Engineer: The site on this bacterial plasmid stabilization system protein mixes oily aromatic side chains with charged ones. How does a nanobody cover the first kind while satisfying the second?

The target is: MREISFSSSFKRSFKKRIKGNVDLEAKFWQKVERFTADPFDQSLKTHKLSGKLDELWSFSVDYDARVLFYFTDEGNAVFVDIGSHDEVY

The starting nanobody is: EVQLVESGGGVVQPGGSLRLSCAASGFSISNYFMYWYRQAAGIERELIASITPFGTTNYVDSVKGRFTISRDNSENTMYLQMNSLRAEDTGLYYCATSSIGRPYEIDVWGQGTLVTVSS

Predicted structure:
């Protein structure tokens, strides 16, 4: 089973977003369950970011929120940011 | 070794208060879901409260407004403040954790602390 950790920057970004959107946290935890089972589950719409961000990936929490993350050498994941489509691309 | 140790249980009269503590060792609670369960004699353990790594809480109806779950990541400890206690609150109280990828799939259980509400 894949282990997930959160960076300090992810925690700050996520706390700000859930203050204005009580349903976002619930959706996030549902997506984390899917991500733990398969980071490439179709519902996550996972894709790799190009350019200087070649080691970074994103997946969808809902229409307006995506998580930015990378894989560790051991195959675990580190979530580093959450934002709108325009903010994370 | 990974452990959860509950404390603060005791005997209290109806209407009284108790504060339970759950001290974690061998791991950091900061990225874990934390839970309180209770078990009355002859009944299965029941979830009564949960708290996310971000501090969002949830309670079963029978304890809402009377119990407050909280966490202090710097002390590596979770708490349950129990107010307005009733006889039906009597039981063994367990803290528990699960990884964020597997909510409610308990990784670690505490040993339990006994709460008795009687006159």
């Amino acid at each position: 089973m894949r282990e997930i950790s959160f960076s300090s920057s992810f925690k700050r970004s996520f706390k700000k977003r859930i203050k204005g959107n009580v349903d976002l946290e619930a959706k996030f935890w549902q997506k984390v369950e899917r991500f733990t089972a398969d980071p490439f589950d179709q519902s996550l719409k996972t894709h790799k970011l190009s350019g200087k961000l070649d080691e970074l990936w994103s997946f969808s929490v809902d229409y307006d929120a995506r998580v930015l993350f990378y894989f560790t050498d051991e195959g675990n994941a580190v979530f580093v940011d959450i934002g709108s489509h325009d903010e994370v691309y | 070794e990974v452990q959860l140790v509950e404390s603060g249980g005791g005997v209290v009269q109806p209407g009284g208060s108790l504060r339970l503590s759950c001290a974690a060792s061998g791991f950091s609670i900061s990225n874990y879901f934390m839970y309180w369960y209770r078990q009355a004699a002859g009944i299965e353990r029941e979830l009564i409260a949960s708290i996310t790594p971000f501090g969002t809480t949830n309670y079963v109806d029978s304890v809402k407004g009377r119990f407050t779950i909280s966490r202090d990541n710097s002390e590596n400890t979770m708490y349950l403040q129990m107010n307005s206690l009733r006889a039906e609150d009597t039981g063994l109280y367990y803290c528990a954790t699960s990884s964020i990828g597997r909510p409610y799939e308990i990784d670690v259980w505490g040993q339990g602390t006994l709460v008795t509400v009687s006159s």

Analyst: Every structure and binding effect here is computed, not measured. Numbering runs sequentially along each chain, without an antibody scheme. Initially, binder Phe33, Thr52, Pro53, Phe54 and Ile100 gather around Trp29 on a target helix, while binder Thr52 and Thr56 hydrogen-bond to target Glu25.

Engineer: How would F54L, in CDR2, change engagement with the target?

Analyst: Predicted engagement is about the same, so the starting design stays. The smaller leucine keeps target Phe6, Phe14 and Trp29, and trades Phe10, Lys11 and Lys15 for Phe28. Elsewhere, binder Asn31 gains a hydrogen bond to the target backbone, while binder Thr52 loses its bond and Arg102 leaves target Met1. These shifts may cancel out.

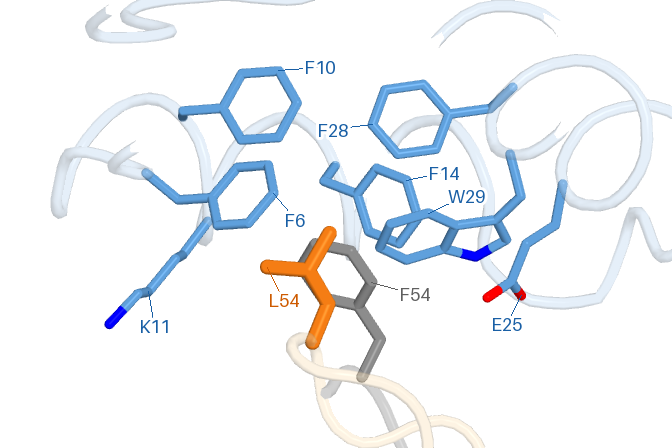
F54L, old side chain gray and new orange, with target Phe6, Phe14, Phe28 and Trp29 in blue. In every panel, a dashed line is a polar contact in that particular model; a bond that most other predictions lack is treated as absent in the text.

Engineer: What happens to binding with N31L, in CDR1?

Analyst: Predicted binding falls sharply. Binder Asn31 only grazes target Ser5, Phe6 and Lys11, and the variant has no reliable placement. Such light contacts explain little, though the spot may need a polar amide.

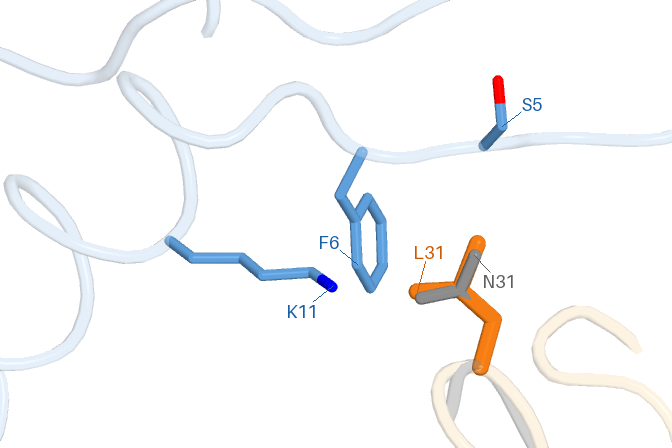
N31L overlaid on the earlier pose, with target Ser5, Phe6 and Lys11.

Engineer: Does T52S, in CDR2, reduce affinity?

Analyst: Yes, predicted affinity decreases, and the pose becomes uncertain. Threonine bonds to target Glu25 and rests against Trp29. Serine keeps the hydroxyl but lacks the methyl, which probably supplies packing or holds the side chain in position.

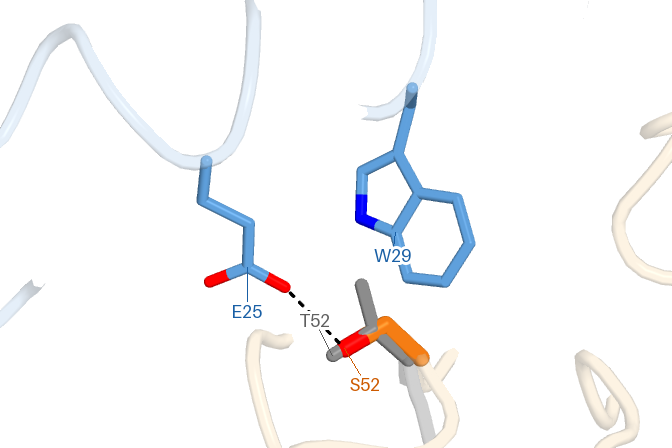
T52S with target Glu25 and Trp29.

Engineer: Any binding benefit from F54Y?

Analyst: None, it is a large predicted liability, with no dependable pose. Binder Phe54 lies among target Phe6, Phe10, Phe14 and Trp29, where an added hydroxyl may be crowded or buried without a partner.

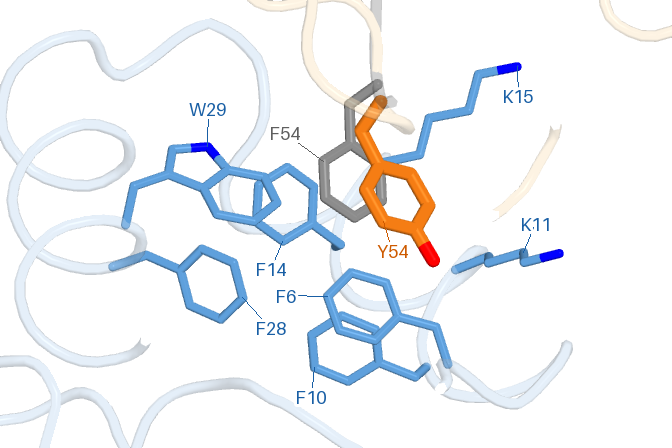
F54Y with target Phe6, Phe10, Phe14 and Trp29.

Engineer: Would T52S and F54L together give me a better binder?

Analyst: No, a worse one is predicted, and its contacts with target Glu25 and the aromatic cluster are unresolved. This resembles T52S alone, so leucine apparently does not compensate for the missing methyl.

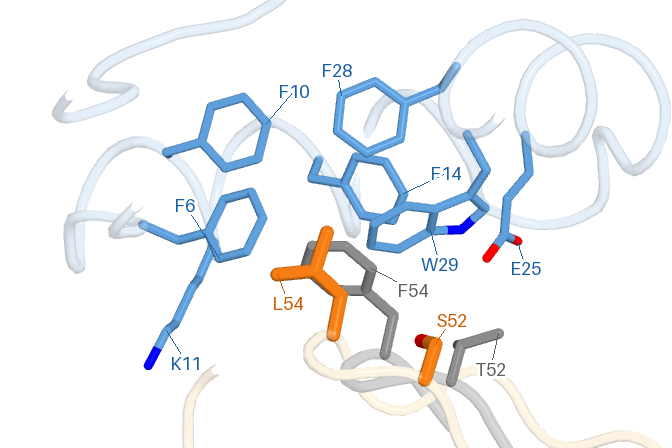
T52S and F54L with target Phe6, Phe14, Glu25 and Trp29.

Engineer: How would T56Q, in CDR2, affect engagement?

Analyst: It greatly weakens modelled engagement. Threonine both touches and hydrogen-bonds to target Glu25, whereas the variant finds no settled position. Glutamine can also donate hydrogen bonds, but may be too long for this spacing.

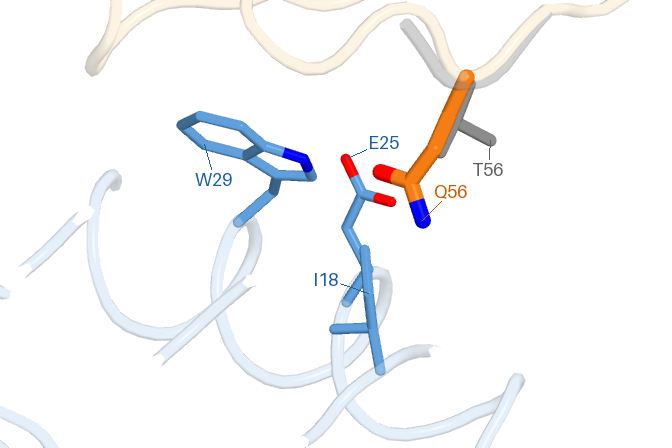
T56Q overlaid on the earlier pose, with target Ile18, Glu25 and Trp29.

Engineer: Suppose G101S goes into CDR3. What happens to binding?

Analyst: Predicted binding increases, making this the best design so far. Glycine merely skims target Val32, Glu33 and Thr36, while serine sits against Met1 and Thr36, plausibly filling a small gap. Binder Asn31 also bonds to the backbone of target Ile4, although the binder's Phe54 and Arg102 lose target Lys15 and Met1, respectively.

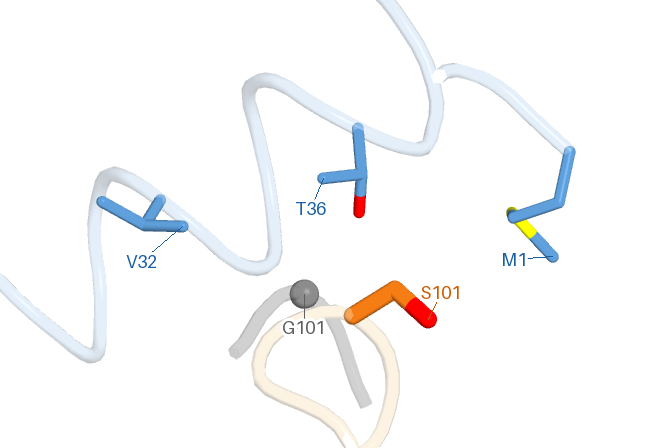
G101S with target Met1, Val32 and Thr36.

Engineer: With that kept, does Y104R in CDR3 reduce affinity?

Analyst: No, predicted affinity rises greatly, and this change carries forward too. Tyrosine hardly reaches target Glu33, but arginine forms a salt bridge with it. That charge pairing is the likely reason. Binder Phe54 also gains a backbone hydrogen bond with target Lys19, while binder Thr52 loses its bond to target Glu25.

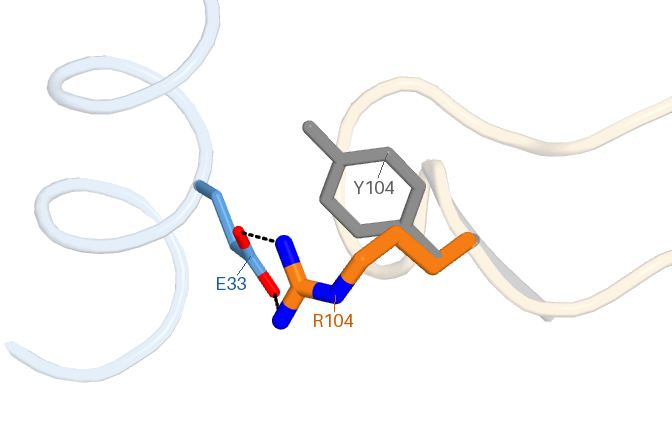
Y104R with target Glu33.

Engineer: Any benefit from T52A with F54H?

Analyst: None, the pair is predicted to bind far worse and cannot be placed reliably. Alanine trims a side chain that meets target Trp29, and histidine brings polarity into the aromatic cluster. Either could be responsible.

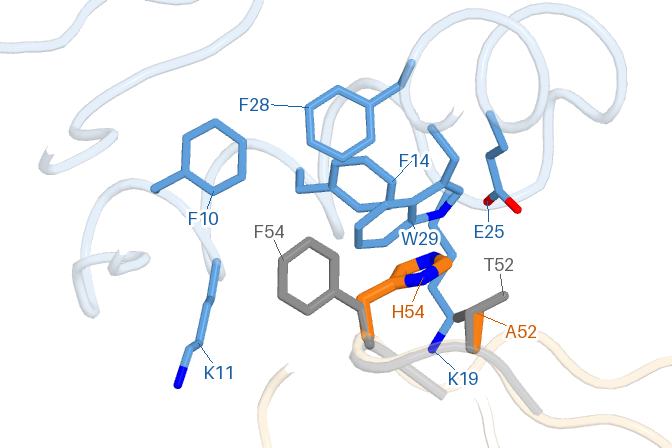
T52A and F54H overlaid on the earlier pose, with target Phe14, Glu25 and Trp29.

Engineer: Would F54L with P103I, in CDR3, make a better binder?

Analyst: Yes, a better one is predicted, and both join the best design so far. Leucine retains target Phe6, Phe14, Phe28 and Trp29, losing Phe10 and the Lys19 bond. Proline touches only target Glu33, while isoleucine adds Trp29 and a backbone hydrogen bond to Glu33, perhaps through the NH that proline lacks. Binder Asn31 now rests on target Ile4, and binder Ile100 leaves target Phe6 for Thr36, which binder Ser101 releases. The earlier neutral F54L result points toward P103I, but neither change is isolated in this background.

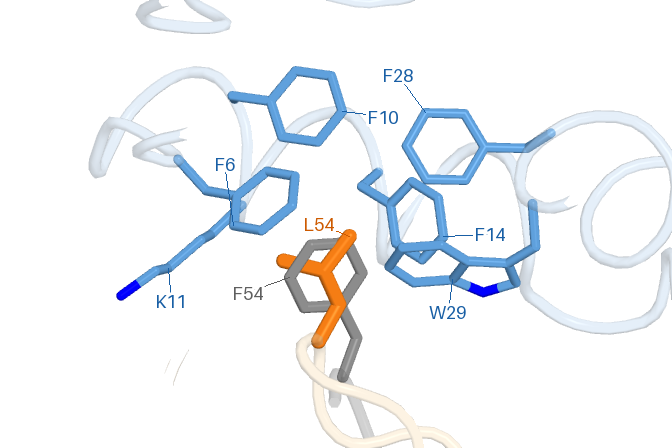
F54L with target Phe6, Phe14, Phe28 and Trp29.

Engineer: How would R102I, in CDR3, change engagement?

Analyst: Predicted engagement is much weaker. Both arginine and isoleucine only brush target Glu33, so the contacts do not explain it. Losing positive charge near an acidic side chain is one possibility.

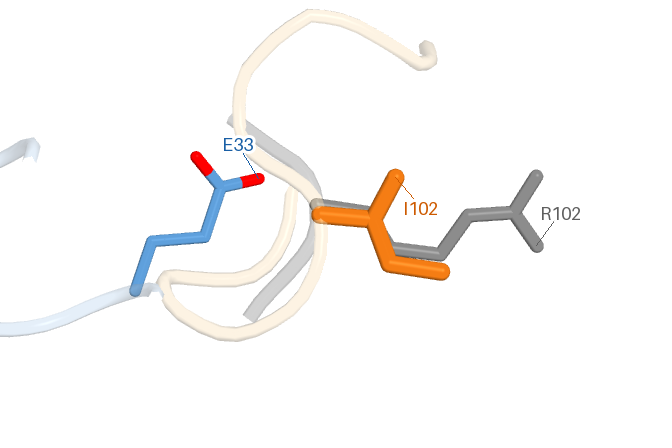
R102I with target Glu33.

Engineer: What happens with N31F and F33I, both in CDR1?

Analyst: Computed binding drops steeply, leaving no trustworthy pose. Phenylalanine's side chain cannot replace asparagine's hydrogen bond to the target strand at Ile4, and isoleucine removes a ring lying against target Trp29. Their separate costs are unknown.

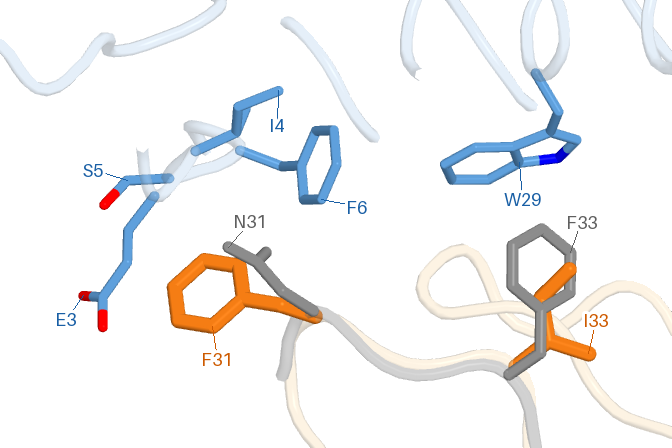
N31F and F33I overlaid on the earlier pose, with target Ile4, Phe6 and Trp29.

Engineer: Does N31Y with I103H reduce affinity?

Analyst: Yes, expected affinity falls a long way, and the placement is unclear. Tyrosine may be too bulky where asparagine meets target Ile4, and histidine may fit target Trp29 less well than isoleucine. Neither can be singled out, though every replacement tried for binder Asn31 accompanies a large loss.

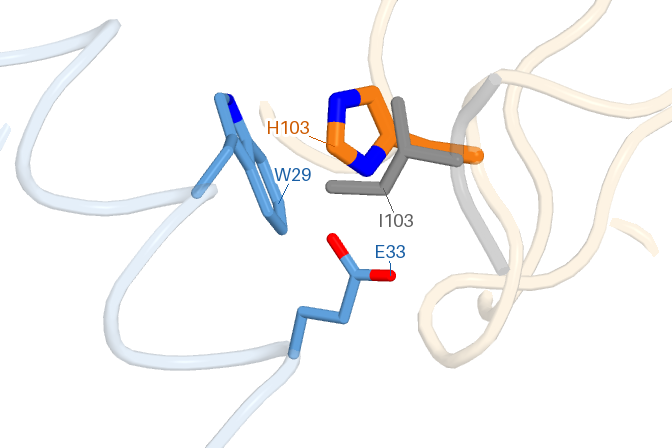
I103H with target Trp29 and Glu33.

Engineer: Any benefit from T52A with T56K?

Analyst: None, they are a major predicted liability, without a credible pose. The threonines contact target Trp29 and Glu25, respectively. Lysine could pair with glutamate in principle, but may overshoot as glutamine might, while alanine may give up packing.

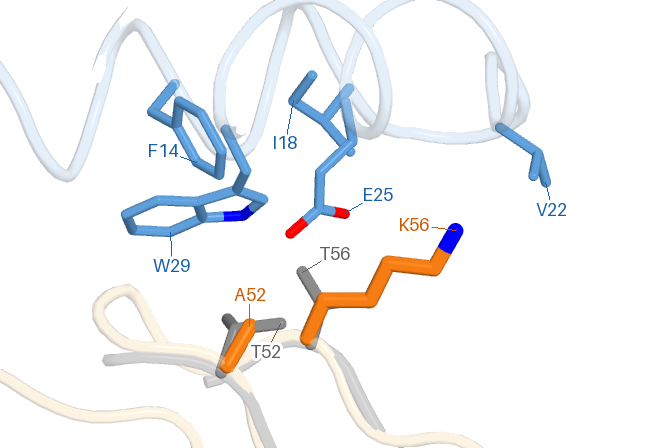
T52A and T56K overlaid on the earlier pose, with target Ile18, Glu25 and Trp29.

Engineer: Would L54W with I100R, in CDR3, give me a better binder?

Analyst: No, a far worse one is predicted, with its position unresolved. Tryptophan may overfill leucine's place among the target's rings. Arginine puts charge where isoleucine covers target Ile4, Trp29, Val32 and Thr36, a mostly nonpolar patch. One or both may do the damage.

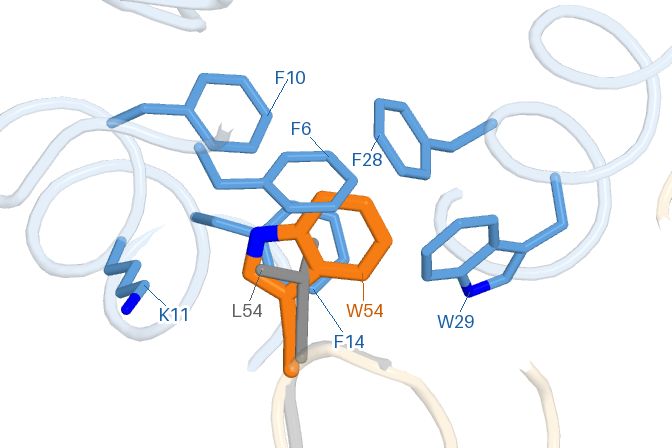
L54W overlaid on the earlier pose, with target Phe6, Phe14, Phe28 and Trp29.

Engineer: How would S30D, in CDR1, affect engagement?

Analyst: Modelled engagement is essentially unchanged, and serine stays. Either side chain makes only glancing contact with target Phe6, so the added charge probably remains in water.

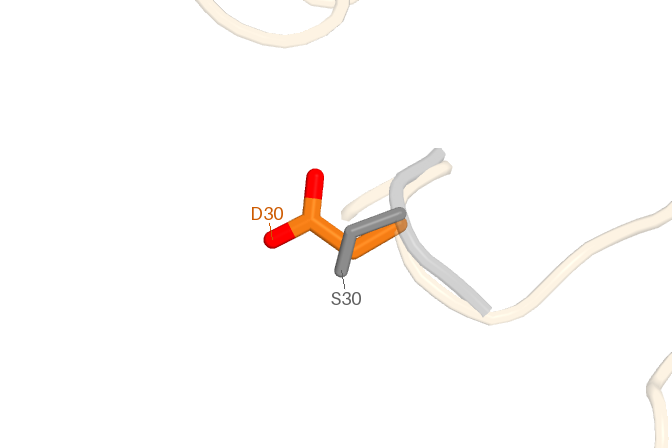
S30D, with no target residue close enough to draw.

Engineer: What happens to binding with I100N?

Analyst: Predicted binding decreases greatly, and no convincing pose emerges. Asparagine is close to isoleucine in size but polar, suggesting that target Ile4, Trp29 and Val32 need a hydrophobic partner.

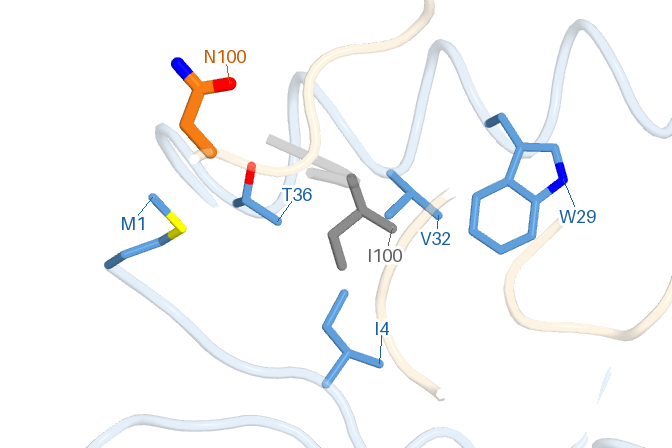
I100N overlaid on the earlier pose, with target Ile4, Trp29, Val32 and Thr36.

Engineer: Which design comes out best overall?

Analyst: The variant carrying F54L, G101S, P103I and Y104R. It is predicted to bind far better than the start, with a confidently modelled interface.

Its sequence is: EVQLVESGGGVVQPGGSLRLSCAASGFSISNYFMYWYRQAAGIERELIASITPLGTTNYVDSVKGRFTISRDNSENTMYLQMNSLRAEDTGLYYCATSSISRIREIDVWGQGTLVTVSS

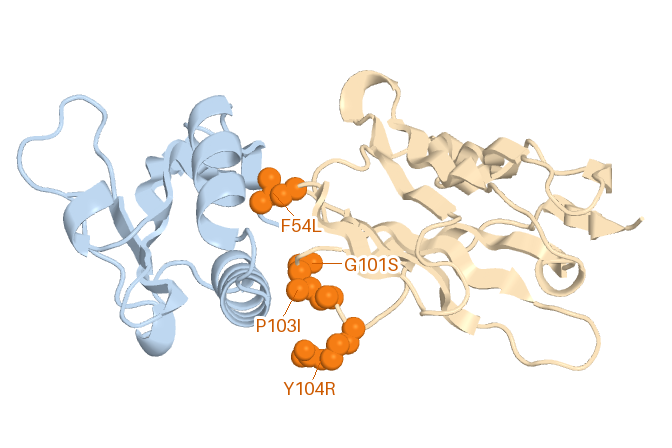
The final complex, target pale blue and binder pale orange, with side chains that differ from the start as orange spheres.

Engineer: So what does this target want from a binder?

Analyst: The predictions favor a hydrophobic enclosure of target Trp29, built from binder Phe33, Thr52, Pro53, Leu54, Ile100 and Ile103. Leucine or phenylalanine suits binder position 54, within the aromatic cluster. Around that core, they favor well-spaced polar partners: binder Asn31 for the backbone of target Ile4, binder Thr56 for target Glu25, and binder Arg104 for target Glu33. The binder also fares better with a small serine at 101, and with arginine kept at 102 despite its scant contact.

The predictions argue against polar side chains at binder positions 54 and 100, large hydrophobic ones at 31, longer ones at 56, and trimming the threonine at 52.